# Editing a nanobody against acylphosphatase

The starting design was a 119-residue nanobody (VHH), modelled against an acylphosphatase from Hyphomicrobiales.

Target sequence: MTLSRQSELRERLTILGDVNSASFVPWIRRHADKLGLSQDFFHVDAKRIELEVVGPVELIDMLEVGCLLGPIDVWVDEIQRRIVDAADTRCDTASDMMPFI

Starting nanobody: QVQLQESGGGLVQPGGSLRLSCAASGFTLRSRAISWVRQAPGEGREWVSSILSSRGIPYYADSVKGRFTIARDNVKNTLYLLMDSLKSDDTAVYYCARGPPKQIGRASWGQGTQVTVSS

The two are predicted to dock like this:
């Protein structure tokens, strides 16, 4: 099975650590823009940044690596990733009608 | 409490192999950058290898590329460094540390494990 490198995913990234830096969110935006990823921020404080990005998984991987290598004035302890929306994920009503049991 | 404990060093002849281990407790390795660093006698610390990202992407210093392999076991929460084709220049104390090369200076260090390559 070939990995779907051209499929776009929506992923929620939770960046945990000592991330209280005025430069870090602009840095994240700049790198996401360079990768062609759309981005929406949901939470920003000293310990946690949450954003959603949309794009190919390989580019989301590159953004994750970039955040781990980010500005020297932040400490990134952990980045959690969760797929939020894949194409046609609105099967939640369909899954209610077609249970696996 | 975060702890990293290195082991697996020893005395080996040139061309030999070793496997270093780094057991992590108090945090999970799966979603974090984690690195191997070494320090030879009288030298500064040298970055060796890292796993960056949740996908486990490996990176290597040019001096070890092709000879060393970094691996992560998420079940055992343990980082490994498989060292092949060892040379005298690889003689050092090897440490594991949380973070990528840029952040290693801020990370706490264990006692390390001694690797000695001697003819």
């Amino acid at each position: 099975m070939t990995l779907s490198r051209q499929s776009e995913l929506r992923e929620r990234l939770t960046i945990l650590g000592d991330v209280n830096s005025a430069s870090f969110v602009p840095w994240i935006r700049r790198h996401a823009d360079k990768l062609g990823l759309s981005q929406d921020f949901f939470h920003v404080d000293a310990k946690r940044i949450e954003l959603e990005v949309v794009g190919p998984v390989e580019l989301i991987d590159m953004l994750e690596v970039g955040c781990l290598l980010g500005p020297i004035d932040v400490w990134v302890d952990e980045i959690q990733r969760r797929i939020v929306d894949a194409a046609d994920t609105r099967c939640d009503t369909a899954s209610d009608m077609m249970p696996f049991i | 409490q975060v702890q990293l404990q290195e082991s697996g060093g020893g005395l080996v002849q040139p061309g030999g192999s070793l496997r270093l281990s780094c057991a992590a407790s108090g945090f999970t390795l799966r979603s974090r950058a984690i690195s191997w660093v070494r320090q030879a006698p009288g030298e500064g610390r040298e970055w060796v290898s890292s796993i960056l990202s949740s996908r486990g992407i490996p990176y290597y210093a040019d001096s070890v590329k092709g000879r060393f392999t970094i691996a992560r076991d998420n079940v055992k929460n343990t980082l490994y460094l498989l060292m092949d084709s060892l040379k005298s220049d690889d003689t050092a104390v090897y440490y594991c540390a949380r973070g990528p090369p840029k952040q290693i200076g801020r990370a706490s260090w264990g006692q390390g494990t001694q690797v000695t390559v001697s003819s």

All structures and binding changes here were computed, not measured, and reflect how a model judged each variant's predicted interface. Residues are numbered sequentially along each chain, not by an antibody scheme.

All three binding loops, or CDRs, met the target. In CDR1, S31 made a backbone-to-backbone hydrogen bond with target I79, and R32 reached the acidic strand residues D77 and E78. In CDR2, residues 52 to 55 lay against a helical stretch of the target carrying D61, E64 and L69. In CDR3, R98 and R106 formed salt bridges with target D77 and D18, respectively, while K102 and Q103 hydrogen-bonded to the backbone of a target loop leading to W75.

## Step 1: R32N

The CDR1 edit R32N was predicted to impair binding. The arginine had formed salt bridges with target D77 and E78 and packed against E78, whereas the variant could not be placed reliably. Asparagine is short and neutral, so it probably could not serve these two neighboring carboxylates. The starting design remained the running best.

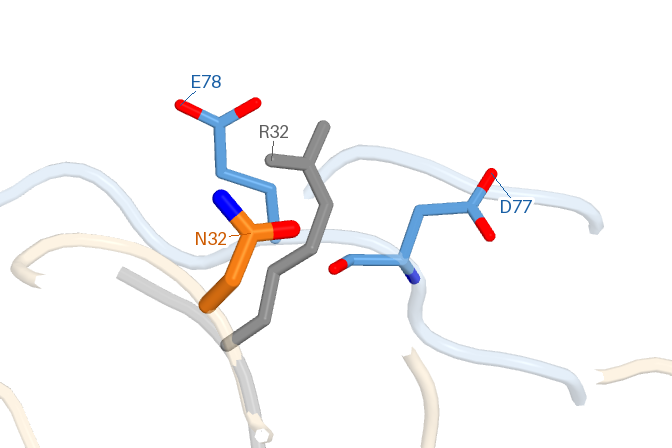
R32N beside target D77 and E78, with the old side chain in gray, the new one in orange and target residues in blue. Here and below, any dashes link polar atoms that lie close in one sampled model; only those that persist from model to model count as bonds in the text.

## Step 2: R55Q

R55Q, in CDR2, left predicted binding about the same and was not kept. The arginine had rested against target D61 in a salt bridge, while glutamine only grazed target D61 and R81. That bridge apparently added little, as can happen when water competes for exposed charges.

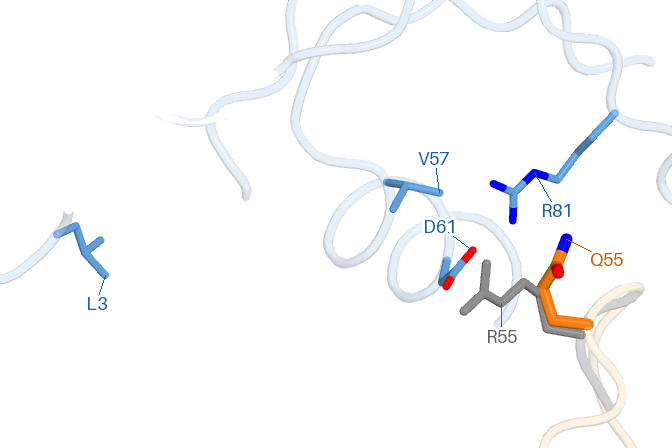
R55Q with target L3, V57, D61 and R81.

## Step 3: S53K

Predicted binding was impaired by S53K in CDR2. The serine had sat against E64 in the target's helix, and with lysine the model found no dependable arrangement. A nearby glutamate might seem to invite a positive charge, but there may have been too little room for so long a side chain.

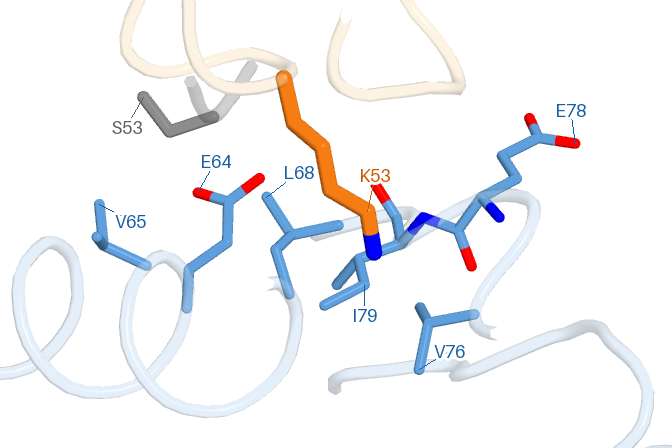
S53K laid onto the earlier design's pose, near target E64, V65 and L68.

## Step 4: R106Y

The CDR3 edit R106Y made no appreciable difference to predicted binding. Tyrosine gave up the salt bridge to target D18 but still lay against target W75, and binder I57 gained a contact with target D61. Either the bridge mattered little or the packing made up for it. The running best kept its arginine.

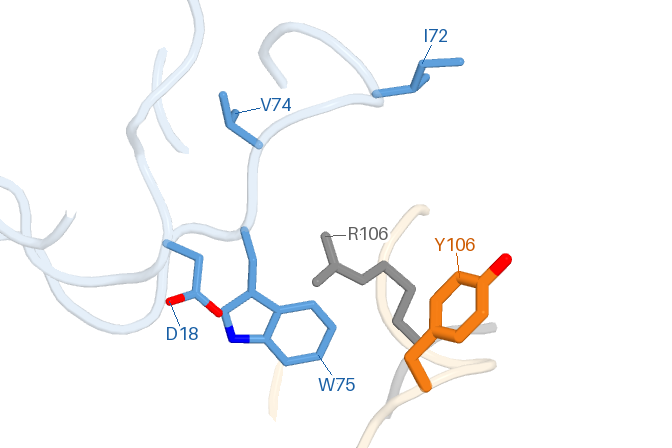
R106Y with target D18, I72, V74 and W75.

## Step 5: R106F

With R106F, predicted binding was again essentially unchanged. Phenylalanine likewise preserved the contact with target W75 and lost the bridge to D18. Since the two aromatic residues fared alike, tyrosine's hydroxyl seemed to offer nothing here. This edit was also left behind.

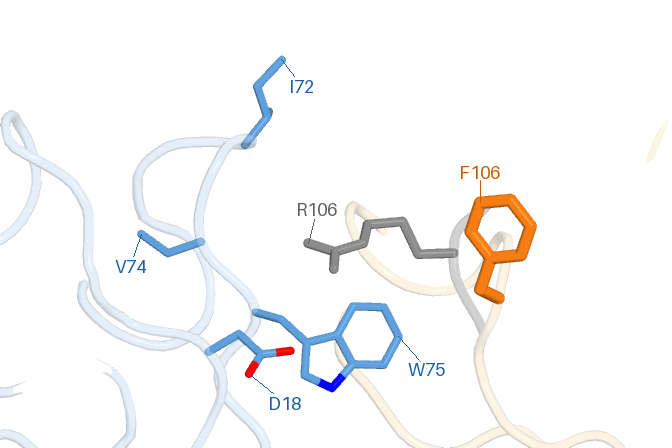
R106F with target D18, I72, V74 and W75.

## Step 6: R32S and R55G

Together, R32S in CDR1 and R55G in CDR2 were predicted to impair binding. They removed arginines that had paired with target D77, E78 and D61, and the nanobody's placement became uncertain. Step 1 made the loss of R32 a plausible cause, but this variant could not separate the two edits.

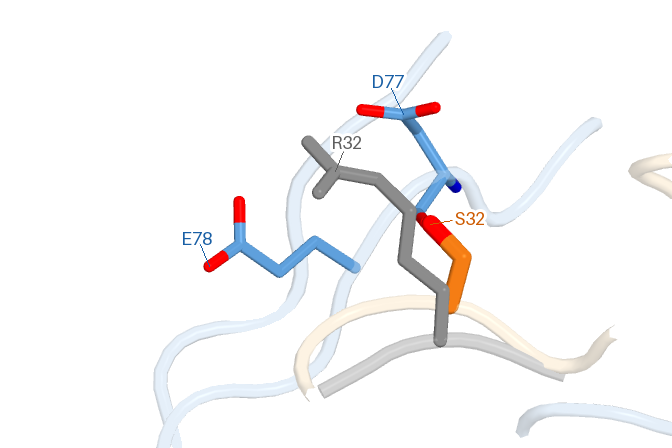
R32S laid onto the earlier design's pose, beside target D77 and E78.

## Step 7: R55H

R55H impaired modelled binding. The CDR2 salt bridge to target D61 was given up, and no trustworthy pose emerged. Lost charge alone was an unlikely explanation, because glutamine had been tolerated. Histidine's rigid ring may have fitted poorly, although there were no reliable contacts to confirm this.

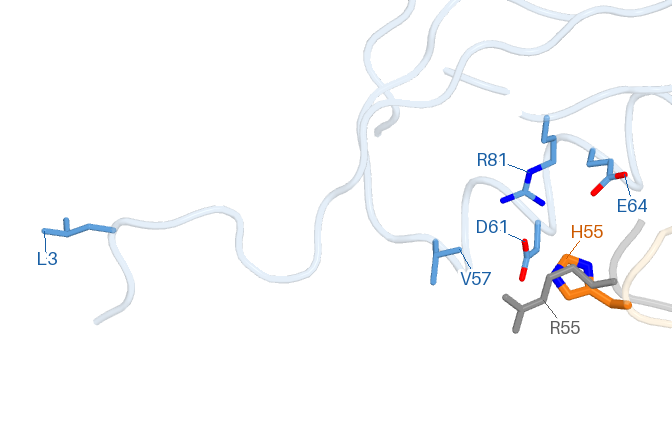
R55H near target D61, E64 and R81.

## Step 8: Q103K

Q103K, in CDR3, was predicted to improve binding. Glutamine had hydrogen-bonded to the backbone of target V74 and leaned on W75. Lysine kept both interactions, added hydrogen bonds to the backbones of target L69 and P71, and packed against I72. Its binder neighbor K102 stopped packing against target L69.

Backbone carbonyl oxygens carry partial negative charge, so a loop can hold a lysine's ammonium group without any acidic side chain. Such a fit probably explained the gain. This variant became the running best.

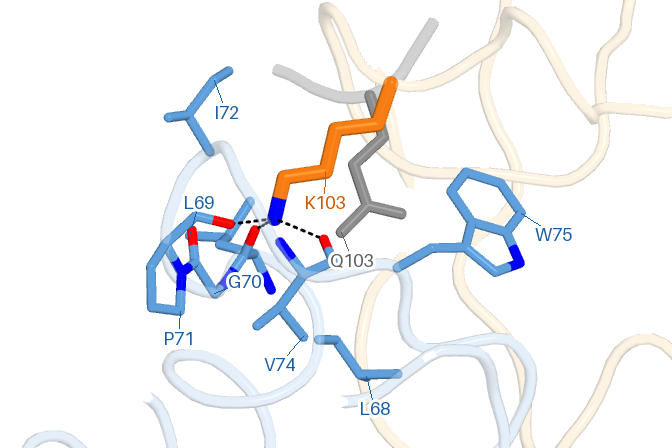
Q103K with target L69, G70, P71, I72, V74 and W75.

## Step 9: L52I

Predicted binding improved with L52I in CDR2. In the running best, leucine touched target V65 and L69; isoleucine reached L68 as well, while binder S31 lost its packing against target E78. The two side chains are the same size, but isoleucine branches nearer the backbone, a shape that seemed to suit this hydrophobic helical surface better. L52I was carried forward with Q103K.

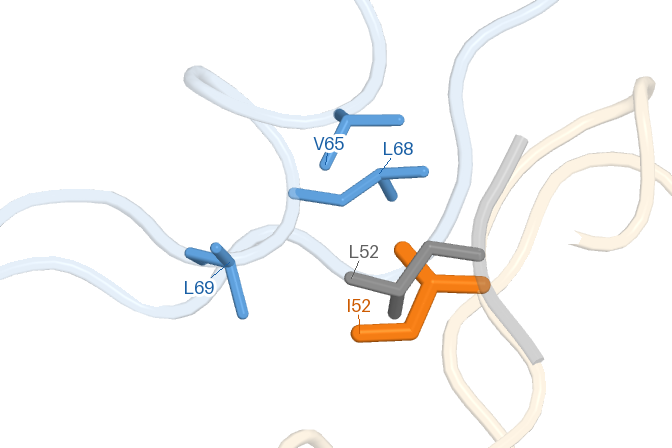
L52I with target V65, L68 and L69.

## Step 10: S31E

The CDR1 edit S31E was predicted to impair binding severely. Serine had made a backbone hydrogen bond with target I79, but the glutamate variant had no convincing placement. The edit introduced a negative charge close to target E78 on an already acidic surface, making repulsion a likely cause.

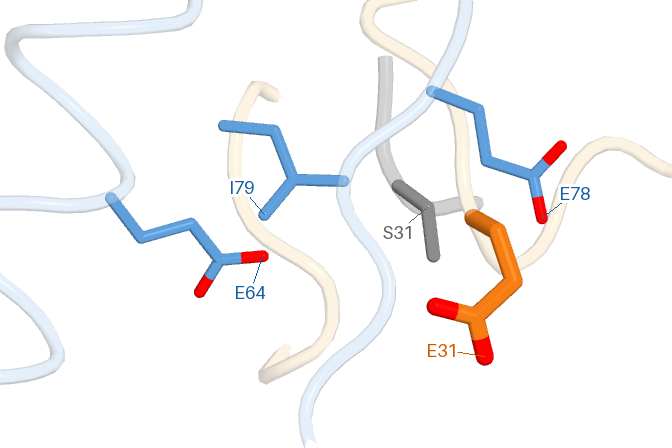
S31E with target E64, E78 and I79.

## Step 11: S31K

S31K also impaired predicted binding, though less sharply. Lysine preserved the backbone hydrogen bond to target I79 but gained no salt bridge. The contacts did not explain the decline. With both charges disfavored, serine's small size may have been what suited this position.

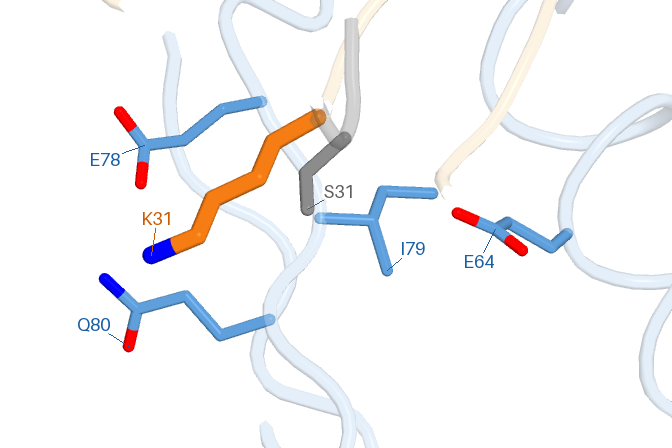
S31K with target E64, E78, I79 and Q80.

## Step 12: R32Y

With R32Y in CDR1, binding was predicted to be greatly impaired. Arginine had packed against target D77 and E78, formed salt bridges with both and hydrogen-bonded to the D77 backbone. The tyrosine variant could not be positioned with confidence. Bulk without positive charge appeared to be a poor substitute.

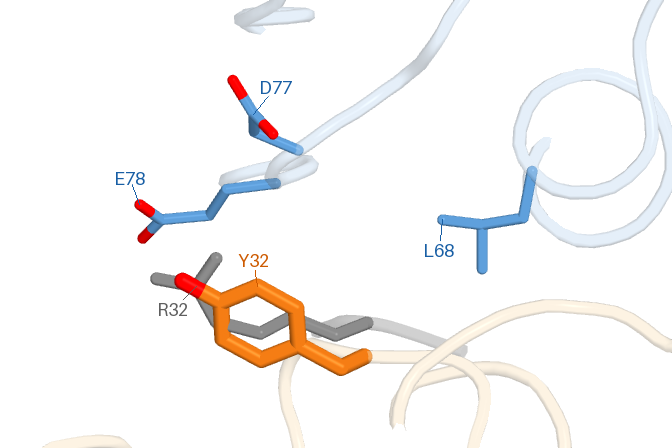
R32Y with target L68, D77 and E78.

## Step 13: S53G

S53G, in CDR2, was predicted to improve binding. Serine had pressed against target E64, whereas glycine only brushed E64 and L68. Elsewhere, binder R106 recovered its salt bridge with target D18, which had lapsed in the running best.

Removing the side chain may have let the loop settle more comfortably against the helix, a reading consistent with lysine's poor showing in step 3. S53G joined L52I and Q103K in the running best.

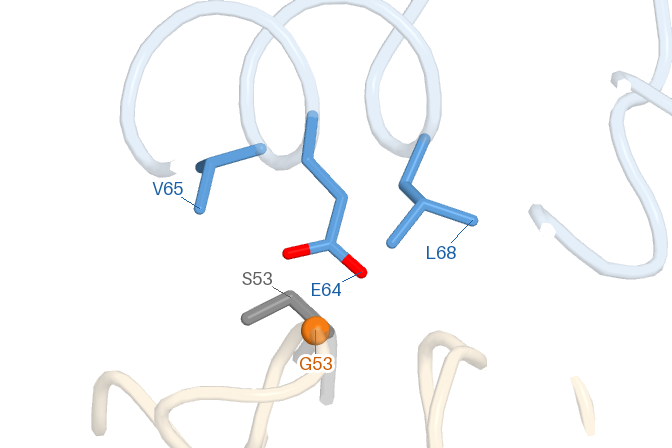
S53G with target E64, V65 and L68.

## Step 14: R32S

Made alone, R32S impaired computed binding. Serine hydrogen-bonded to the backbone of target D77, and binder R98 gained packing against that residue, but the CDR1 salt bridges to D77 and E78 disappeared. The new contacts apparently could not repay the loss of those charge pairs.

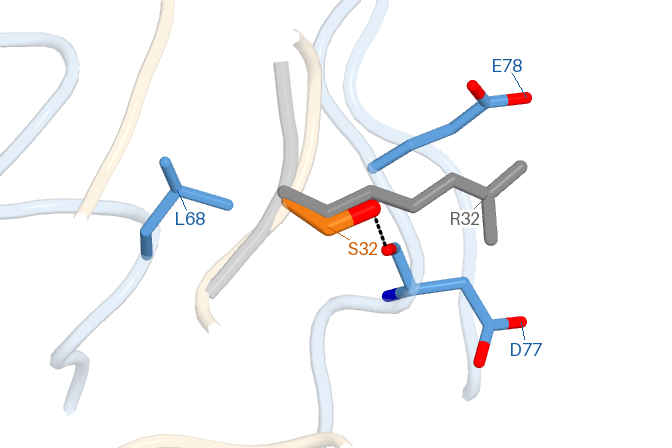
R32S with target L68, D77 and E78.

## Step 15: S31R and R55Y

The combination of S31R in CDR1 and R55Y in CDR2 was predicted to impair binding. R31 retained serine's contacts with target E78 and I79, adding a salt bridge to E78 and packing against Q80. Y55 lay against target D61 in place of the former salt bridge. Neither edit could be blamed alone, although the result echoed those for a long side chain at binder position 31 and a ring at 55.

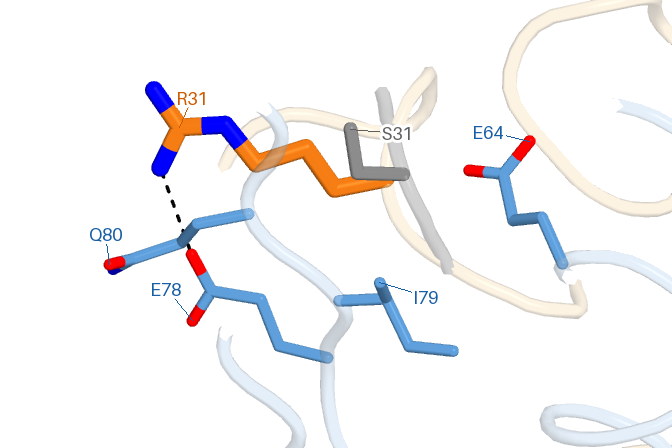
S31R with target E64, E78, I79 and Q80.

## Step 16: K103Y

K103Y, in CDR3, impaired predicted binding. Tyrosine held on to the target's V74 backbone and W75, but lost the hydrogen bonds to L69 and P71 and the packing against I72. Binder K102 picked up hydrogen bonds to the backbones of target L69, G70 and P71 without making good the loss. This suggested that lysine served the target loop better from position 103.

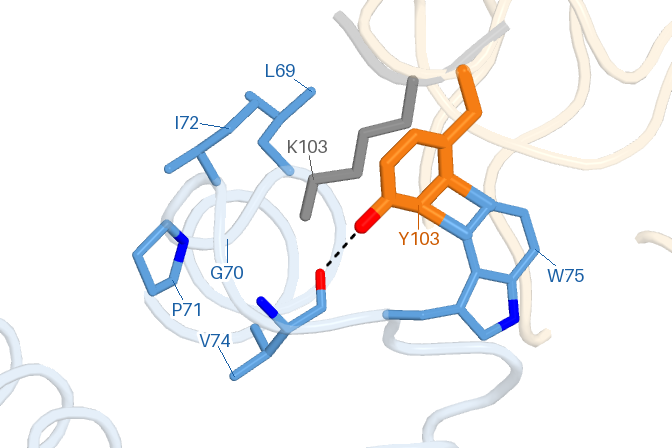
K103Y with target L69, G70, P71, I72, V74 and W75.

## Step 17: R32Y

Repeated on the running best that now carried S53G, R32Y was again predicted to impair binding severely. This time the contacts could be read: tyrosine packed against target D77 and E78 and hydrogen-bonded to E78. Packing survived while the salt bridges did not, strengthening the inference that arginine's charge mattered.

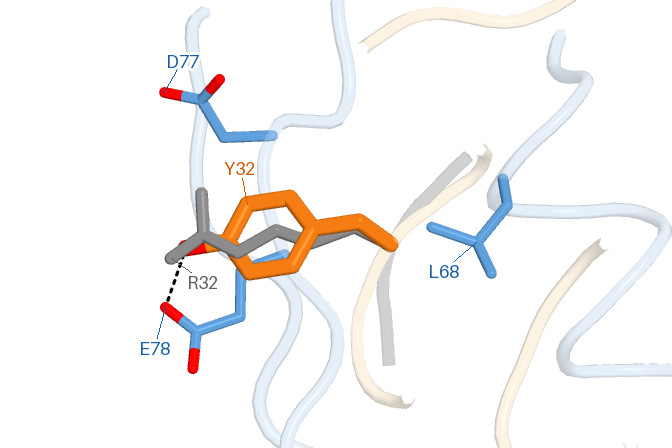
R32Y beside target L68, D77 and E78.

## Step 18: S54R and R55A

Together, the CDR2 edits S54R and R55A were predicted to improve binding. R54 kept the backbone hydrogen bond to target E64 and replaced serine's side-chain hydrogen bond with a salt bridge. It also packed against target E64 and R81 and hydrogen-bonded to the I79 backbone, though it brought like charges close at R81. A55 lost the bridge to target D61 and scarcely reached it.

In effect, the arginine moved one position along the loop, where its new contacts seemed to outweigh any repulsion. Neither edit was tested alone, so the gain belonged to the pair, and both entered the running best.

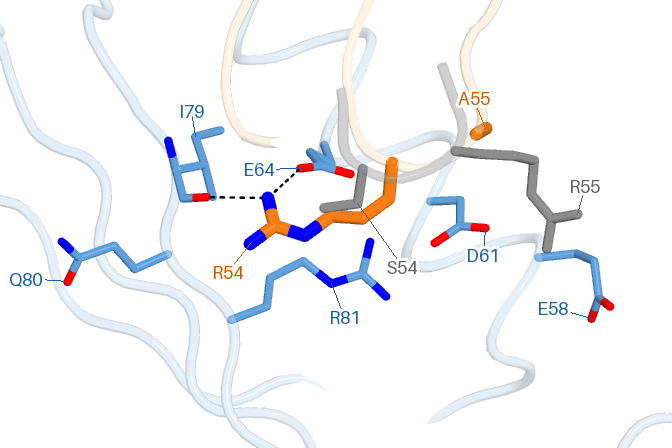
S54R and R55A near target D61, E64, I79 and R81.

## Step 19: R106Q

R106Q, in CDR3, had little effect on predicted binding and was not adopted. Glutamine made no lasting contact with the target, giving up both the D18 salt bridge and the W75 packing. Taken with steps 4 and 5, this suggested that neither interaction was essential.

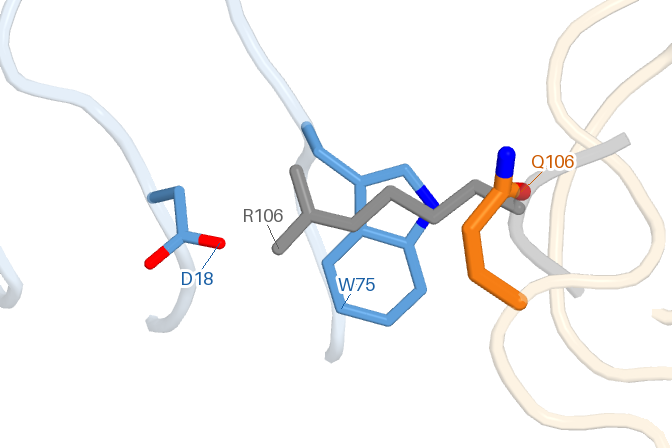
R106Q with target D18 and W75.

## The final design

The best design overall came from step 18 and carried L52I, S53G, S54R, R55A and Q103K.

Final nanobody: QVQLQESGGGLVQPGGSLRLSCAASGFTLRSRAISWVRQAPGEGREWVSSIIGRAGIPYYADSVKGRFTIARDNVKNTLYLLMDSLKSDDTAVYYCARGPPKKIGRASWGQGTQVTVSS

Its predicted binding was far better than that of the starting design, and its interface was modelled with confidence. Alongside the edited residues, binder I57 packed against target V65, and binder P100 against target L69 and W75. Binder K103 now hydrogen-bonded to the backbone of target G70 as well.

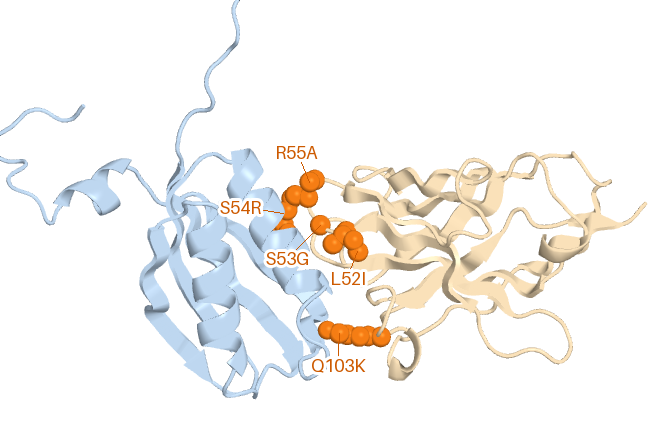
The whole final complex, with the target in pale blue, the binder in pale orange and the side chains that differ from the start as orange spheres.

## What this target wants from a binder

The predictions favored positive charge at particular sites: arginine at binder position 32 for target D77 and E78, and lysine at 103 for the target backbone from L69 to V74. Along the target's helical stretch, they favored isoleucine at binder position 52 against V65, L68 and L69, glycine at 53, and arginine at 54 facing E64, paired with alanine at 55. At binder position 31, whose backbone bonded to target I79, the small serine fared best. Binder I57, R98 and P100 also made contacts, but their importance went untested.

The predictions disfavored replacing binder R32 with a neutral residue, especially tyrosine, and placing glutamate at 31. Lysine at 31 or 53, histidine at 55 and tyrosine at 103 were also choices to avoid. By contrast, the salt bridges to target D18 and D61 could be lost with little predicted cost, so where a charge sat appeared to matter more than how many charges the binder carried.